The target is mitochondrial zinc maintenance protein 1 from Cryptococcus.

Target sequence: MVRSGIQQDVISLYRHGIQAMMNKPSESRPAFLLHLRYNFRNPSLKPREYIAIEHQLRKMSRMIEMLSDSSVQSISVSDEMKSWWTREVAKAQSRQSELEK

Starting minibinder: SKKEEMLKYLLSLTGQMFDEVAISLIGKVSEDKLFKVDKDVEKEMVKFFKELEDVSEEDFEKILDKAVEKFLKKVLKKAKKLS

Backbone model:
């Protein structure tokens, strides 16, 4: 069951996560941002699975809290995450080109 | 259910909107000012999702790219005022 206000909670959680990763050291910050972006936008949800989005939000909130800990200063990212981001940037750049018309 | 499928898209679409704004502003505004842009993105995204509630699942995929373009034009126009 999906409660009222879930859209706002999703939006606020992502914004908070981005802000939290921006506090990481500049040299590792891109990896933290990529890890957040990837896992938030590519949840491990199967077709027809009834798992509520609220469960996924709690999982993401816990991940953000863990990564925000000051003792966590670096993170590795997979080739899949890097490839995904390359494709996302290309899509955004194509859209930006259309907007300049 | 239909509602649960829409909420699955909510995660990916939310991230896409924030990420595309950030990509569009790389090199144009400082990272500090991106925080203020993200607040405006949040406000516009709430309106955006309310507009999509009446769109059928079939039409959603067809309309998504144009809706994103409309959203980005509005947000990036506001972002120029913050720079």
């Amino acid at each position: 069951m999906v409660r009222s206000g879930i859209q706002q909670d999703v939006i606020s959680l992502y914004r908070h996560g981005i802000q939290a990763m921006m506090n990481k050291p500049s040299e590792s910050r891109p990896a933290f941002l990529l890890h957040l972006r990837y896992n938030f936008r590519n949840p491990s949800l199967k077709p027809r699975e009834y798992i509520a989005i609220e469960h996924q939000l709690r999982k993401m909130s816990r991940m953000i809290e863990m990564l925000s800990d000051s003792s966590v200063q670096s993170i590795s990212v997979s080739d899949e995450m890097k490839s995904w981001w390359t494709r996302e940037v290309a899509k955004a750049q194509s859209r930006q080109s259309e907007l300049e018309k | 259910s239909k509602k649960e499928e829409m909420l699955k898209y909510l995660l990916s679409l939310t991230g896409q909107m924030f990420d595309e704004v950030a990509i569009s502003l790389i090199g144009k505004v400082s990272e500090d000012k991106l925080f203020k842009v993200d607040k405006d993105v949040e406000k516009e995204m709430v309106k955006f999702f309310k507009e999509l509630e009446d769109v059928s699942e079939e039409d959603f995929e067809k309309i998504l790219d144009k809706a994103v373009e409309k959203f980005l034009k509005k947000v990036l126009k506001k972002a120029k005022k913050l720079s």

Every structure and binding outcome here comes from computation rather than experiment.

## Trial 1

For predicted binding, Glu20→Gln/Phe49→Arg/Glu53→Lys is severely detrimental. In the starting binder, Glu20 forms a salt bridge with target Arg95, Phe49 rests on target Gln7 and Ile11, and Glu53 hydrogen-bonds to Gln7. The variant cannot be placed reliably, and we cannot tell which substitution is responsible.

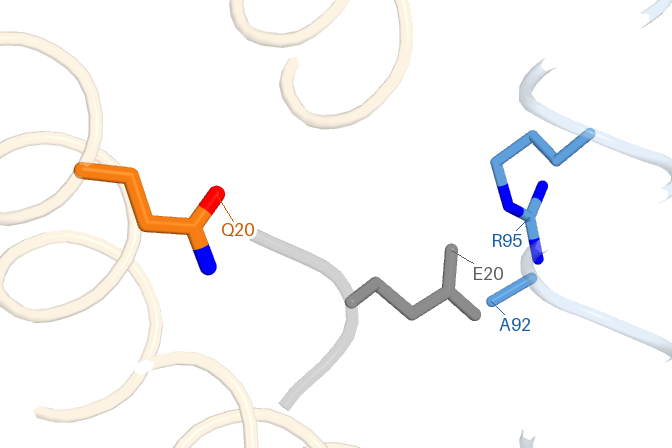
Glu20→Gln overlaid on the earlier complex near target Ala92 and Arg95, with the old side chain gray, the new one orange and target residues blue. Each close-up shows one of several predicted models, with close polar atoms joined by dashes; only those that persist from model to model count as bonds in the text.

## Trial 2

With Asp19→Lys, the modelled association deteriorates sharply. Asp19, on the binder's first helix, pairs with target Arg37 and Arg41, hydrogen-bonds to Tyr14 and touches Trp85. No convincing complex emerges with lysine, probably because it removes those polar interactions and brings positive charge to the arginines.

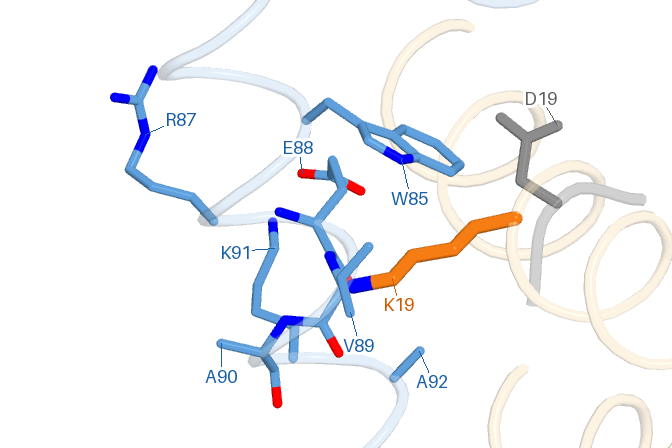
Asp19→Lys overlaid on the earlier complex, with target Trp85, Glu88, Val89 and Ala92.

## Trial 3

The Ile26→Glu/Leu64→Ile/Asp65→Glu variant is the stronger predicted binder and becomes the baseline. The contacts don't explain why. Loop position 26 and third-helix position 64 make no consistent contact before or after, and position 65 actually gives up its salt bridge to target Arg95.

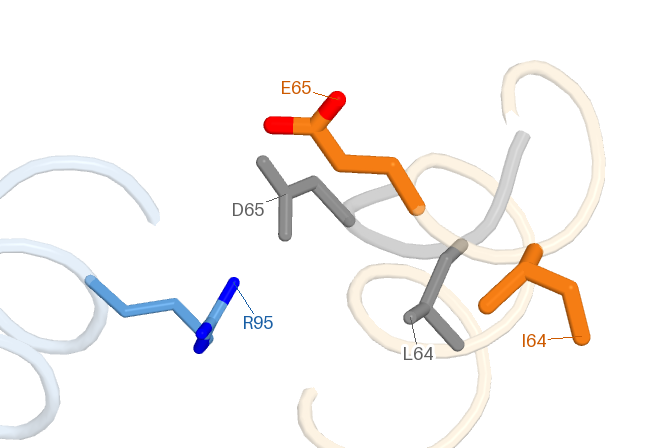
Asp65→Glu and Leu64→Ile, with target Arg95.

## Trial 4

Phe18→His/Lys39→Leu greatly weakens the predicted interaction, leaving no dependable bound arrangement. Phe18 lies against target Ile11, Tyr14 and Arg15, whereas Lys39 only grazes Arg15. I suspect the smaller, more polar histidine covers that patch poorly, though the pair cannot be separated.

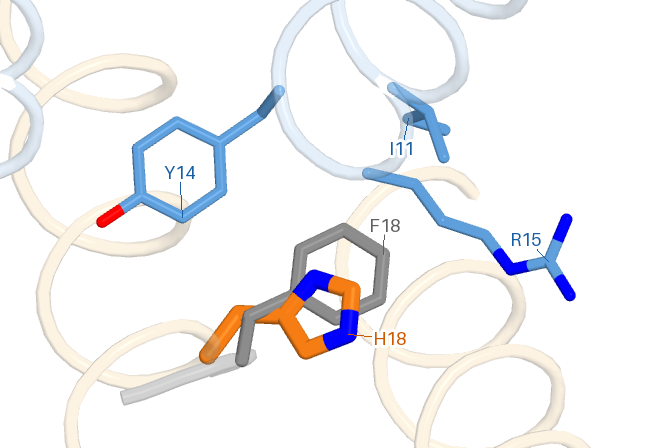
Phe18→His overlaid on the earlier complex, with target Ile11, Tyr14 and Arg15.

## Trial 5

For modelled binding, Asp38→Phe is beneficial, and it is carried forward. The aspartate, on the binder's second helix, touches target Arg15 without forming a salt bridge. Phenylalanine keeps that contact and reaches target Ile18, so the gain plausibly comes from covering nonpolar surface at little electrostatic cost.

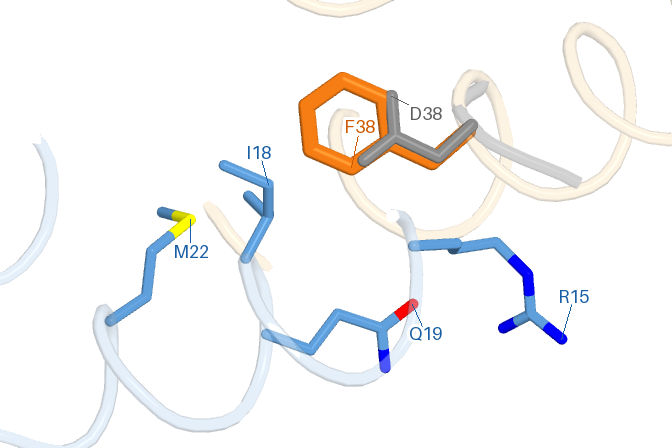
Asp38→Phe, with target Arg15, Ile18, Gln19 and Met22.

## Trial 6

With Leu11→Ile/Gly15→Ala, the predicted association deteriorates. Ile11 keeps leucine's contacts with target Val10 and Phe40 and adds Gln56 and Leu57, while Ala15 presses on target Tyr14 and Arg41, which glycine only brushes. However, binder Leu10 loses target Ile6, and binder Thr14 loses Tyr14. The local gains may come at the expense of how the first helix sits.

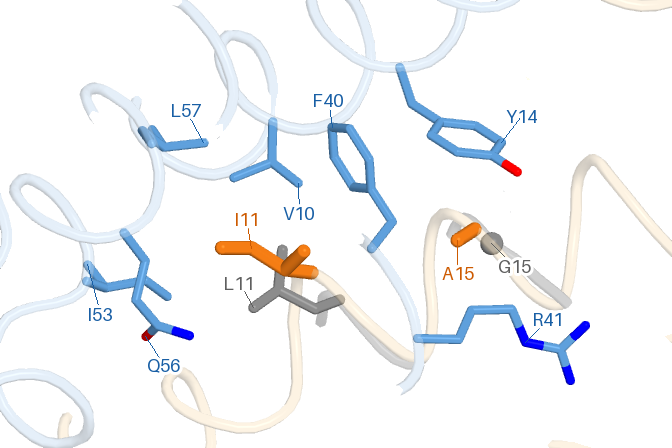
Leu11→Ile and Gly15→Ala, with target Val10, Tyr14, Phe40, Arg41, Gln56 and Leu57.

## Trial 7

The Phe38→Ile/Leu72→Ile variant is predicted to be neither stronger nor weaker, so the baseline stays. Ile38 still covers target Arg15 and Ile18 and adds Gln19, while position 72 remains marginal beside target Leu99. This suggests that position 38 benefits from hydrophobic bulk without needing a ring.

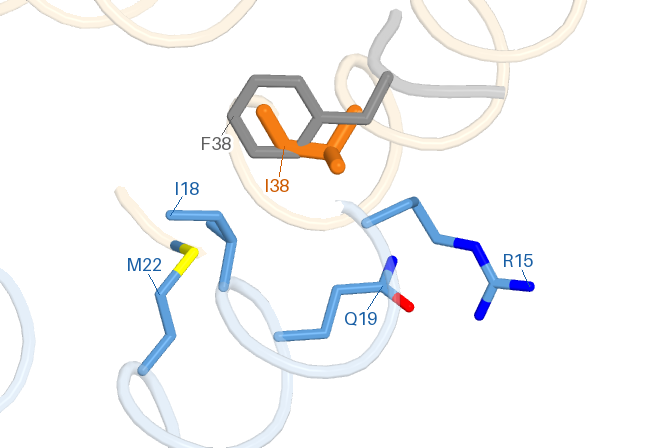
Phe38→Ile, with target Arg15, Ile18, Gln19 and Met22.

## Trial 8

Ser24→Ala leaves the modelled interaction essentially alone and is not kept. Either side chain only skims target Gln96, so the serine hydroxyl appears to contribute little.

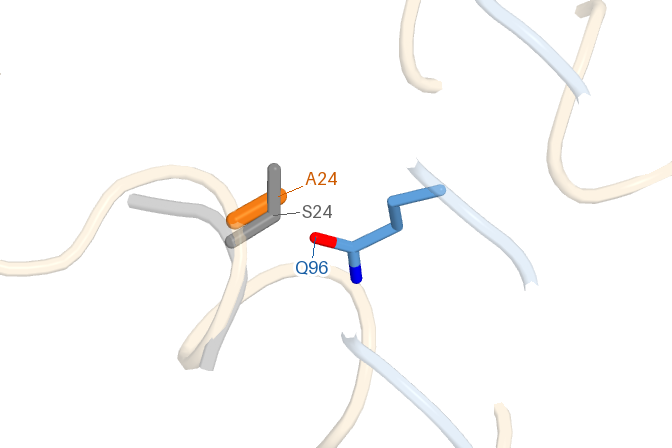
Ser24→Ala beside target Gln96.

## Trial 9

For predicted binding, Glu20→Gln is neutral, and the baseline keeps glutamate. Glutamine trades the salt bridge to target Arg95 for hydrogen bonds to that arginine and the backbone of target Ala92, so polarity seems sufficient here. Although the baseline has changed since, this points toward Phe49→Arg, Glu53→Lys or both as the trouble in trial 1.

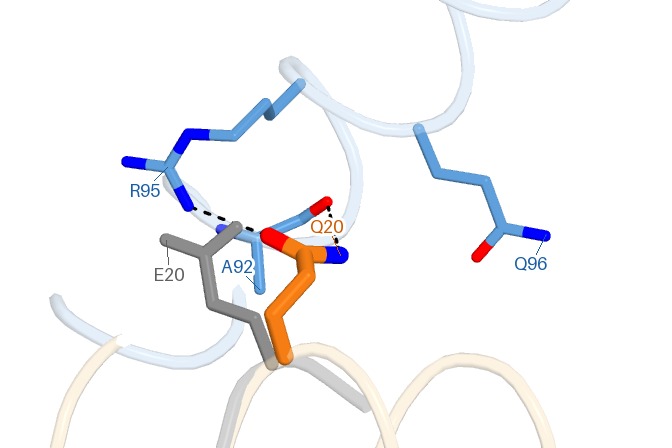
Glu20→Gln, with target Ala92, Arg95 and Gln96.

## Trial 10

With Glu4→Ala/Glu65→Asp, the computed association improves, giving a new baseline. Position 65 regains its original residue but makes no steady contact. Glu4 touches target Tyr50, whereas Ala4 sits against Ile51; binder Leu7 now reaches Ile51 too, and binder Lys8 picks up Tyr50. A small side chain may let the start of the first helix settle onto this hydrophobic patch, although Ala4 is not tested alone.

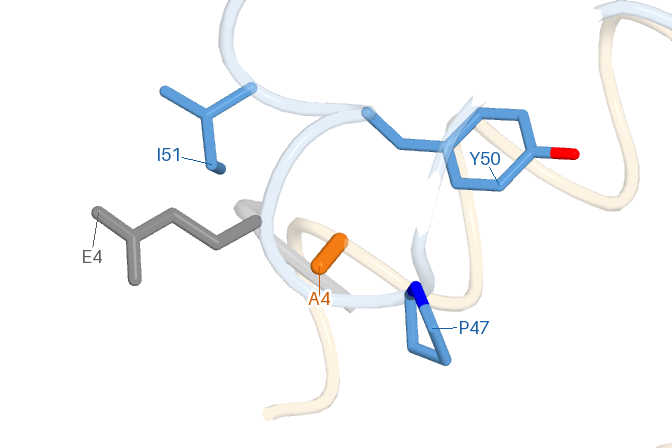
Glu4→Ala, with the old binder overlaid on the new complex near target Pro47, Tyr50 and Ile51.

## Trial 11

The Leu10→Met/Glu42→His variant is the weaker binder in the prediction. Met10 keeps target Ile6, Gln7 and Val10 but loses Ile11. His42 still hydrogen-bonds to target Gln8, but offers Arg15 a hydrogen bond in place of glutamate's salt bridge. Either could matter, as could the first helix's lost contacts at target Tyr50 and Ile51.

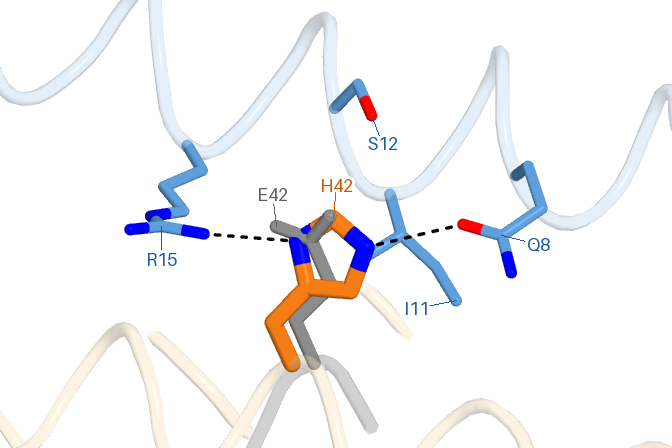
Glu42→His, with target Gln8, Ile11, Ser12 and Arg15.

## Trial 12

Ala4→Glu/Leu11→Phe/Met17→Leu leaves the predicted interaction about where it is and is not adopted. Glu4 gives up target Ile51, and binder Leu7 and Lys8 lose Tyr50. Phe11 also loses Tyr50, but keeps target Phe40 and Ile53 and spreads onto Val10, Pro43, Gln56 and Leu57. Position 17 stays out of the interface. The ring's broader packing may offset the losses nearby.

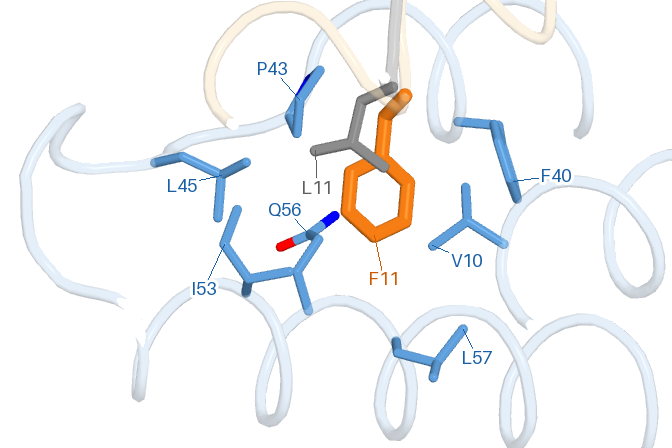
Leu11→Phe, with target Val10, Phe40, Pro43, Ile53, Gln56 and Leu57.

## Trial 13

For modelled binding, Thr14→Tyr is strongly detrimental. The threonine sits against target Ile11 and Tyr14. The new tyrosine keeps both and hydrogen-bonds to the Ile11 backbone, but binder Leu7 and Lys8 come away from the target's Tyr50–Ile51 patch. The ring is probably too bulky for the helix to lie as before.

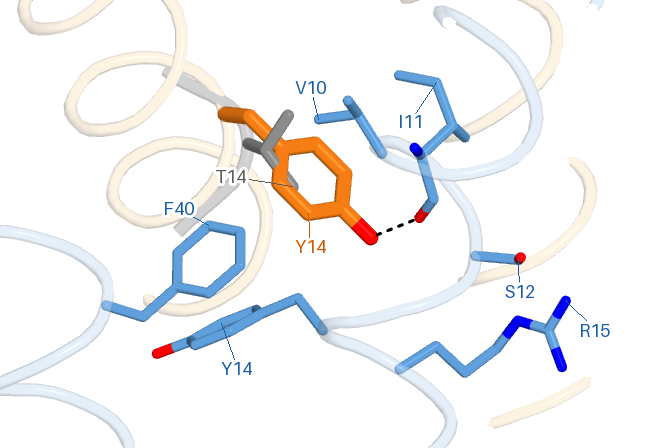
Binder Thr14→Tyr, with target Val10, Ile11, Tyr14 and Phe40.

## Trial 14

With Asp19→Gly, the predicted association deteriorates badly and the binder shifts on the target. The salt bridges to target Arg37 and Arg41 and the hydrogen bond to Tyr14 disappear, leaving a glancing contact with Trp85. Glycine brings no repelling charge, so losing the carboxylate seems damaging in itself, though glycine may also loosen the helix.

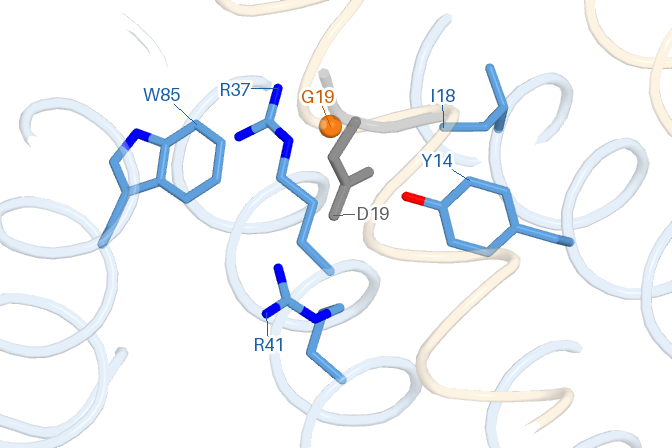
Asp19→Gly, with target Tyr14, Arg37, Arg41 and Trp85.

## Trial 15

The Asp19→Tyr/Glu20→Tyr variant is by far the weaker predicted binder, with no trustworthy placement. It removes the acids that pair with target Arg37, Arg41 and Arg95. Since position 20 tolerates losing its charge and position 19 has tolerated nothing, losing Asp19 is the likelier cause, although the bulky rings could add to it.

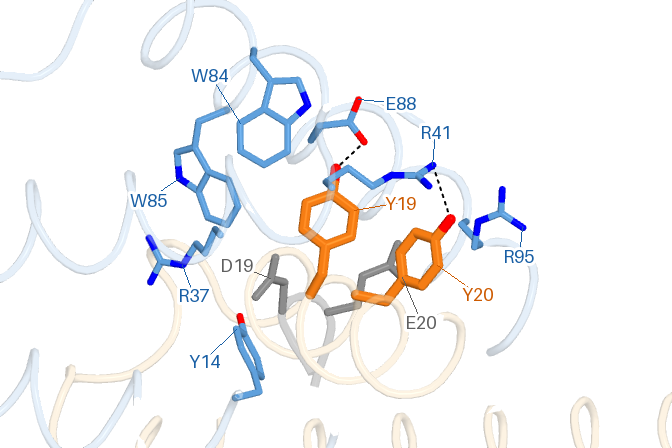
Asp19→Tyr and Glu20→Tyr overlaid on the earlier complex, with target Tyr14, Arg37, Arg41, Trp85 and Arg95.

## Trial 16

Gly15→Ala/Leu76→Phe weakens the computed interaction. Ala15 packs against target Tyr14, Phe40 and Arg41, while binder Leu7 loses target Ile51 and Ile53. On the third helix, Phe76 keeps leucine's contact with target Leu99 but exchanges Arg95 for Gln96. Both variants containing Ala15 fare worse, hinting that even a methyl crowds this spot, but neither isolates it.

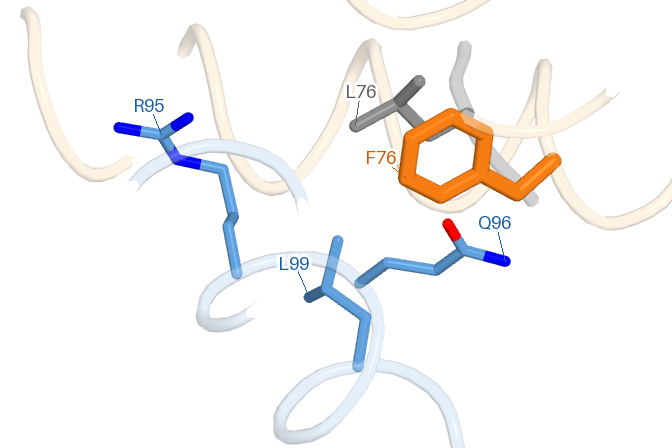
Leu76→Phe, with target Arg95, Gln96 and Leu99.

## Trial 17

For predicted binding, Glu42→Lys/Val46→Ser is highly detrimental. Lys42 hydrogen-bonds to target Ser12, but loses the hydrogen bond to Gln8 and the salt bridge to Arg15, now facing that arginine with a like charge. Ser46 replaces valine's packing against Gln8 with a hydrogen bond. Charge reversal is the natural suspect, consistent with the milder loss in the His42 variant.

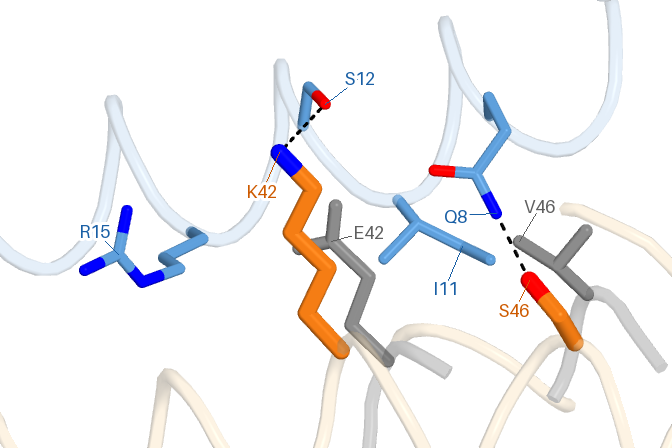
Glu42→Lys and Val46→Ser, with target Gln8, Ile11, Ser12 and Arg15.

## Trial 18

With Ala4→Glu/Leu11→Ile/Glu69→Lys, the modelled association deteriorates. Glu4 loses target Ile51; Ile11 keeps target Phe40 but swaps Tyr50 and Ile53 for Gln56; and Lys69 forfeits the salt bridge to target Arg95. Each could contribute. Isoleucine at 11 has now appeared in two setbacks, perhaps because its β-branched shape fits less well than leucine or phenylalanine.

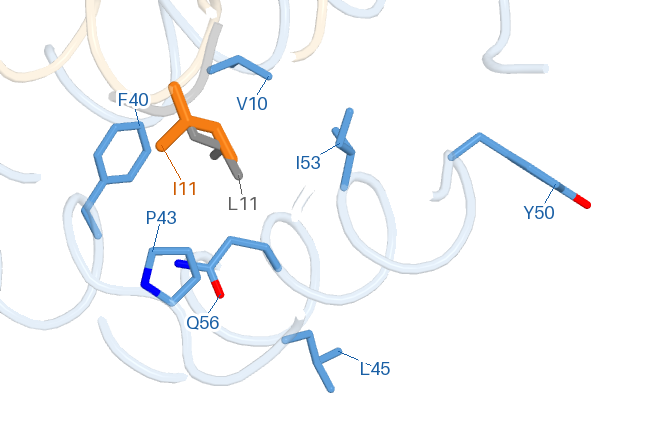
Leu11→Ile, with target Val10, Phe40, Tyr50, Ile53 and Gln56.

## Trial 19

The Val46→Lys/Lys50→Gln variant is predicted to be the weaker binder. Lys46 keeps valine's contact with target Gln8, adds Ile11 and hydrogen-bonds to Ser12, while position 50 stays peripheral. These local gains don't explain the result, though distant contacts with target Tyr50, Ala92 and Met22 are lost.

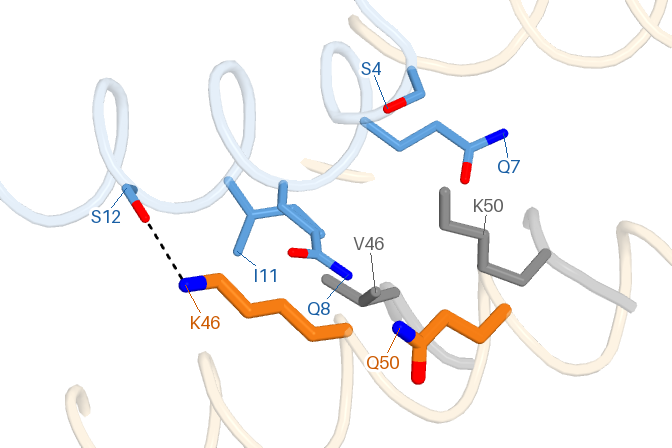
Val46→Lys and Lys50→Gln, with target Gln7, Gln8, Ile11 and Ser12.

## What the target wants

The best design is the baseline from trial 10, carrying Glu4→Ala/Ile26→Glu/Asp38→Phe/Leu64→Ile. It has a confidently modelled interface and is predicted to bind far better than the start.

Final sequence: SKKAEMLKYLLSLTGQMFDEVAISLEGKVSEDKLFKVFKDVEKEMVKFFKELEDVSEEDFEKIIDKAVEKFLKKVLKKAKKLS

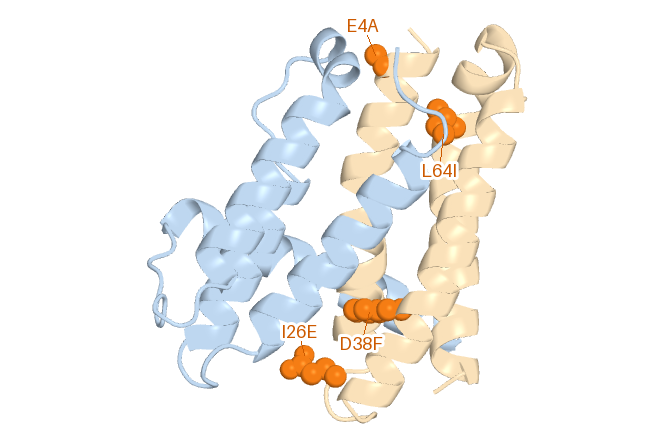
The final complex, with the target pale blue, the binder pale orange and side chains that differ from the start as orange spheres.

Above all, the predictions favor aspartate at binder position 19, facing target Arg37, Arg41 and Tyr14. They also favor Glu42 opposite target Arg15 and Gln8, although that evidence comes from paired substitutions. Charge matters less at position 20, where glutamine serves as well as glutamate beside target Arg95.

Along the first helix, the predictions favor a close hydrophobic fit: Ala4 and Leu7 at the target's Tyr50–Ile51 patch, leucine or perhaps phenylalanine at 11 against Phe40 and Ile53, and Leu10 and Phe18 around Ile11. Position 14 seems to need a compact residue such as threonine, and 15 is safest as glycine. On the second helix, they favor a hydrophobe at 38 over target Arg15, although its reach to Ile18 is absent from the final model, with Val46, Phe49 and Glu53 retained by target Gln7 and Gln8. The third helix adds contacts around target Arg95 and Leu99, whose individual value is untested.

The predictions argue against replacing Asp19, putting positive charge at 42 or crowding the first helix. A substitution that gains contacts locally can still lower predicted binding if the rest of the binder fits less well.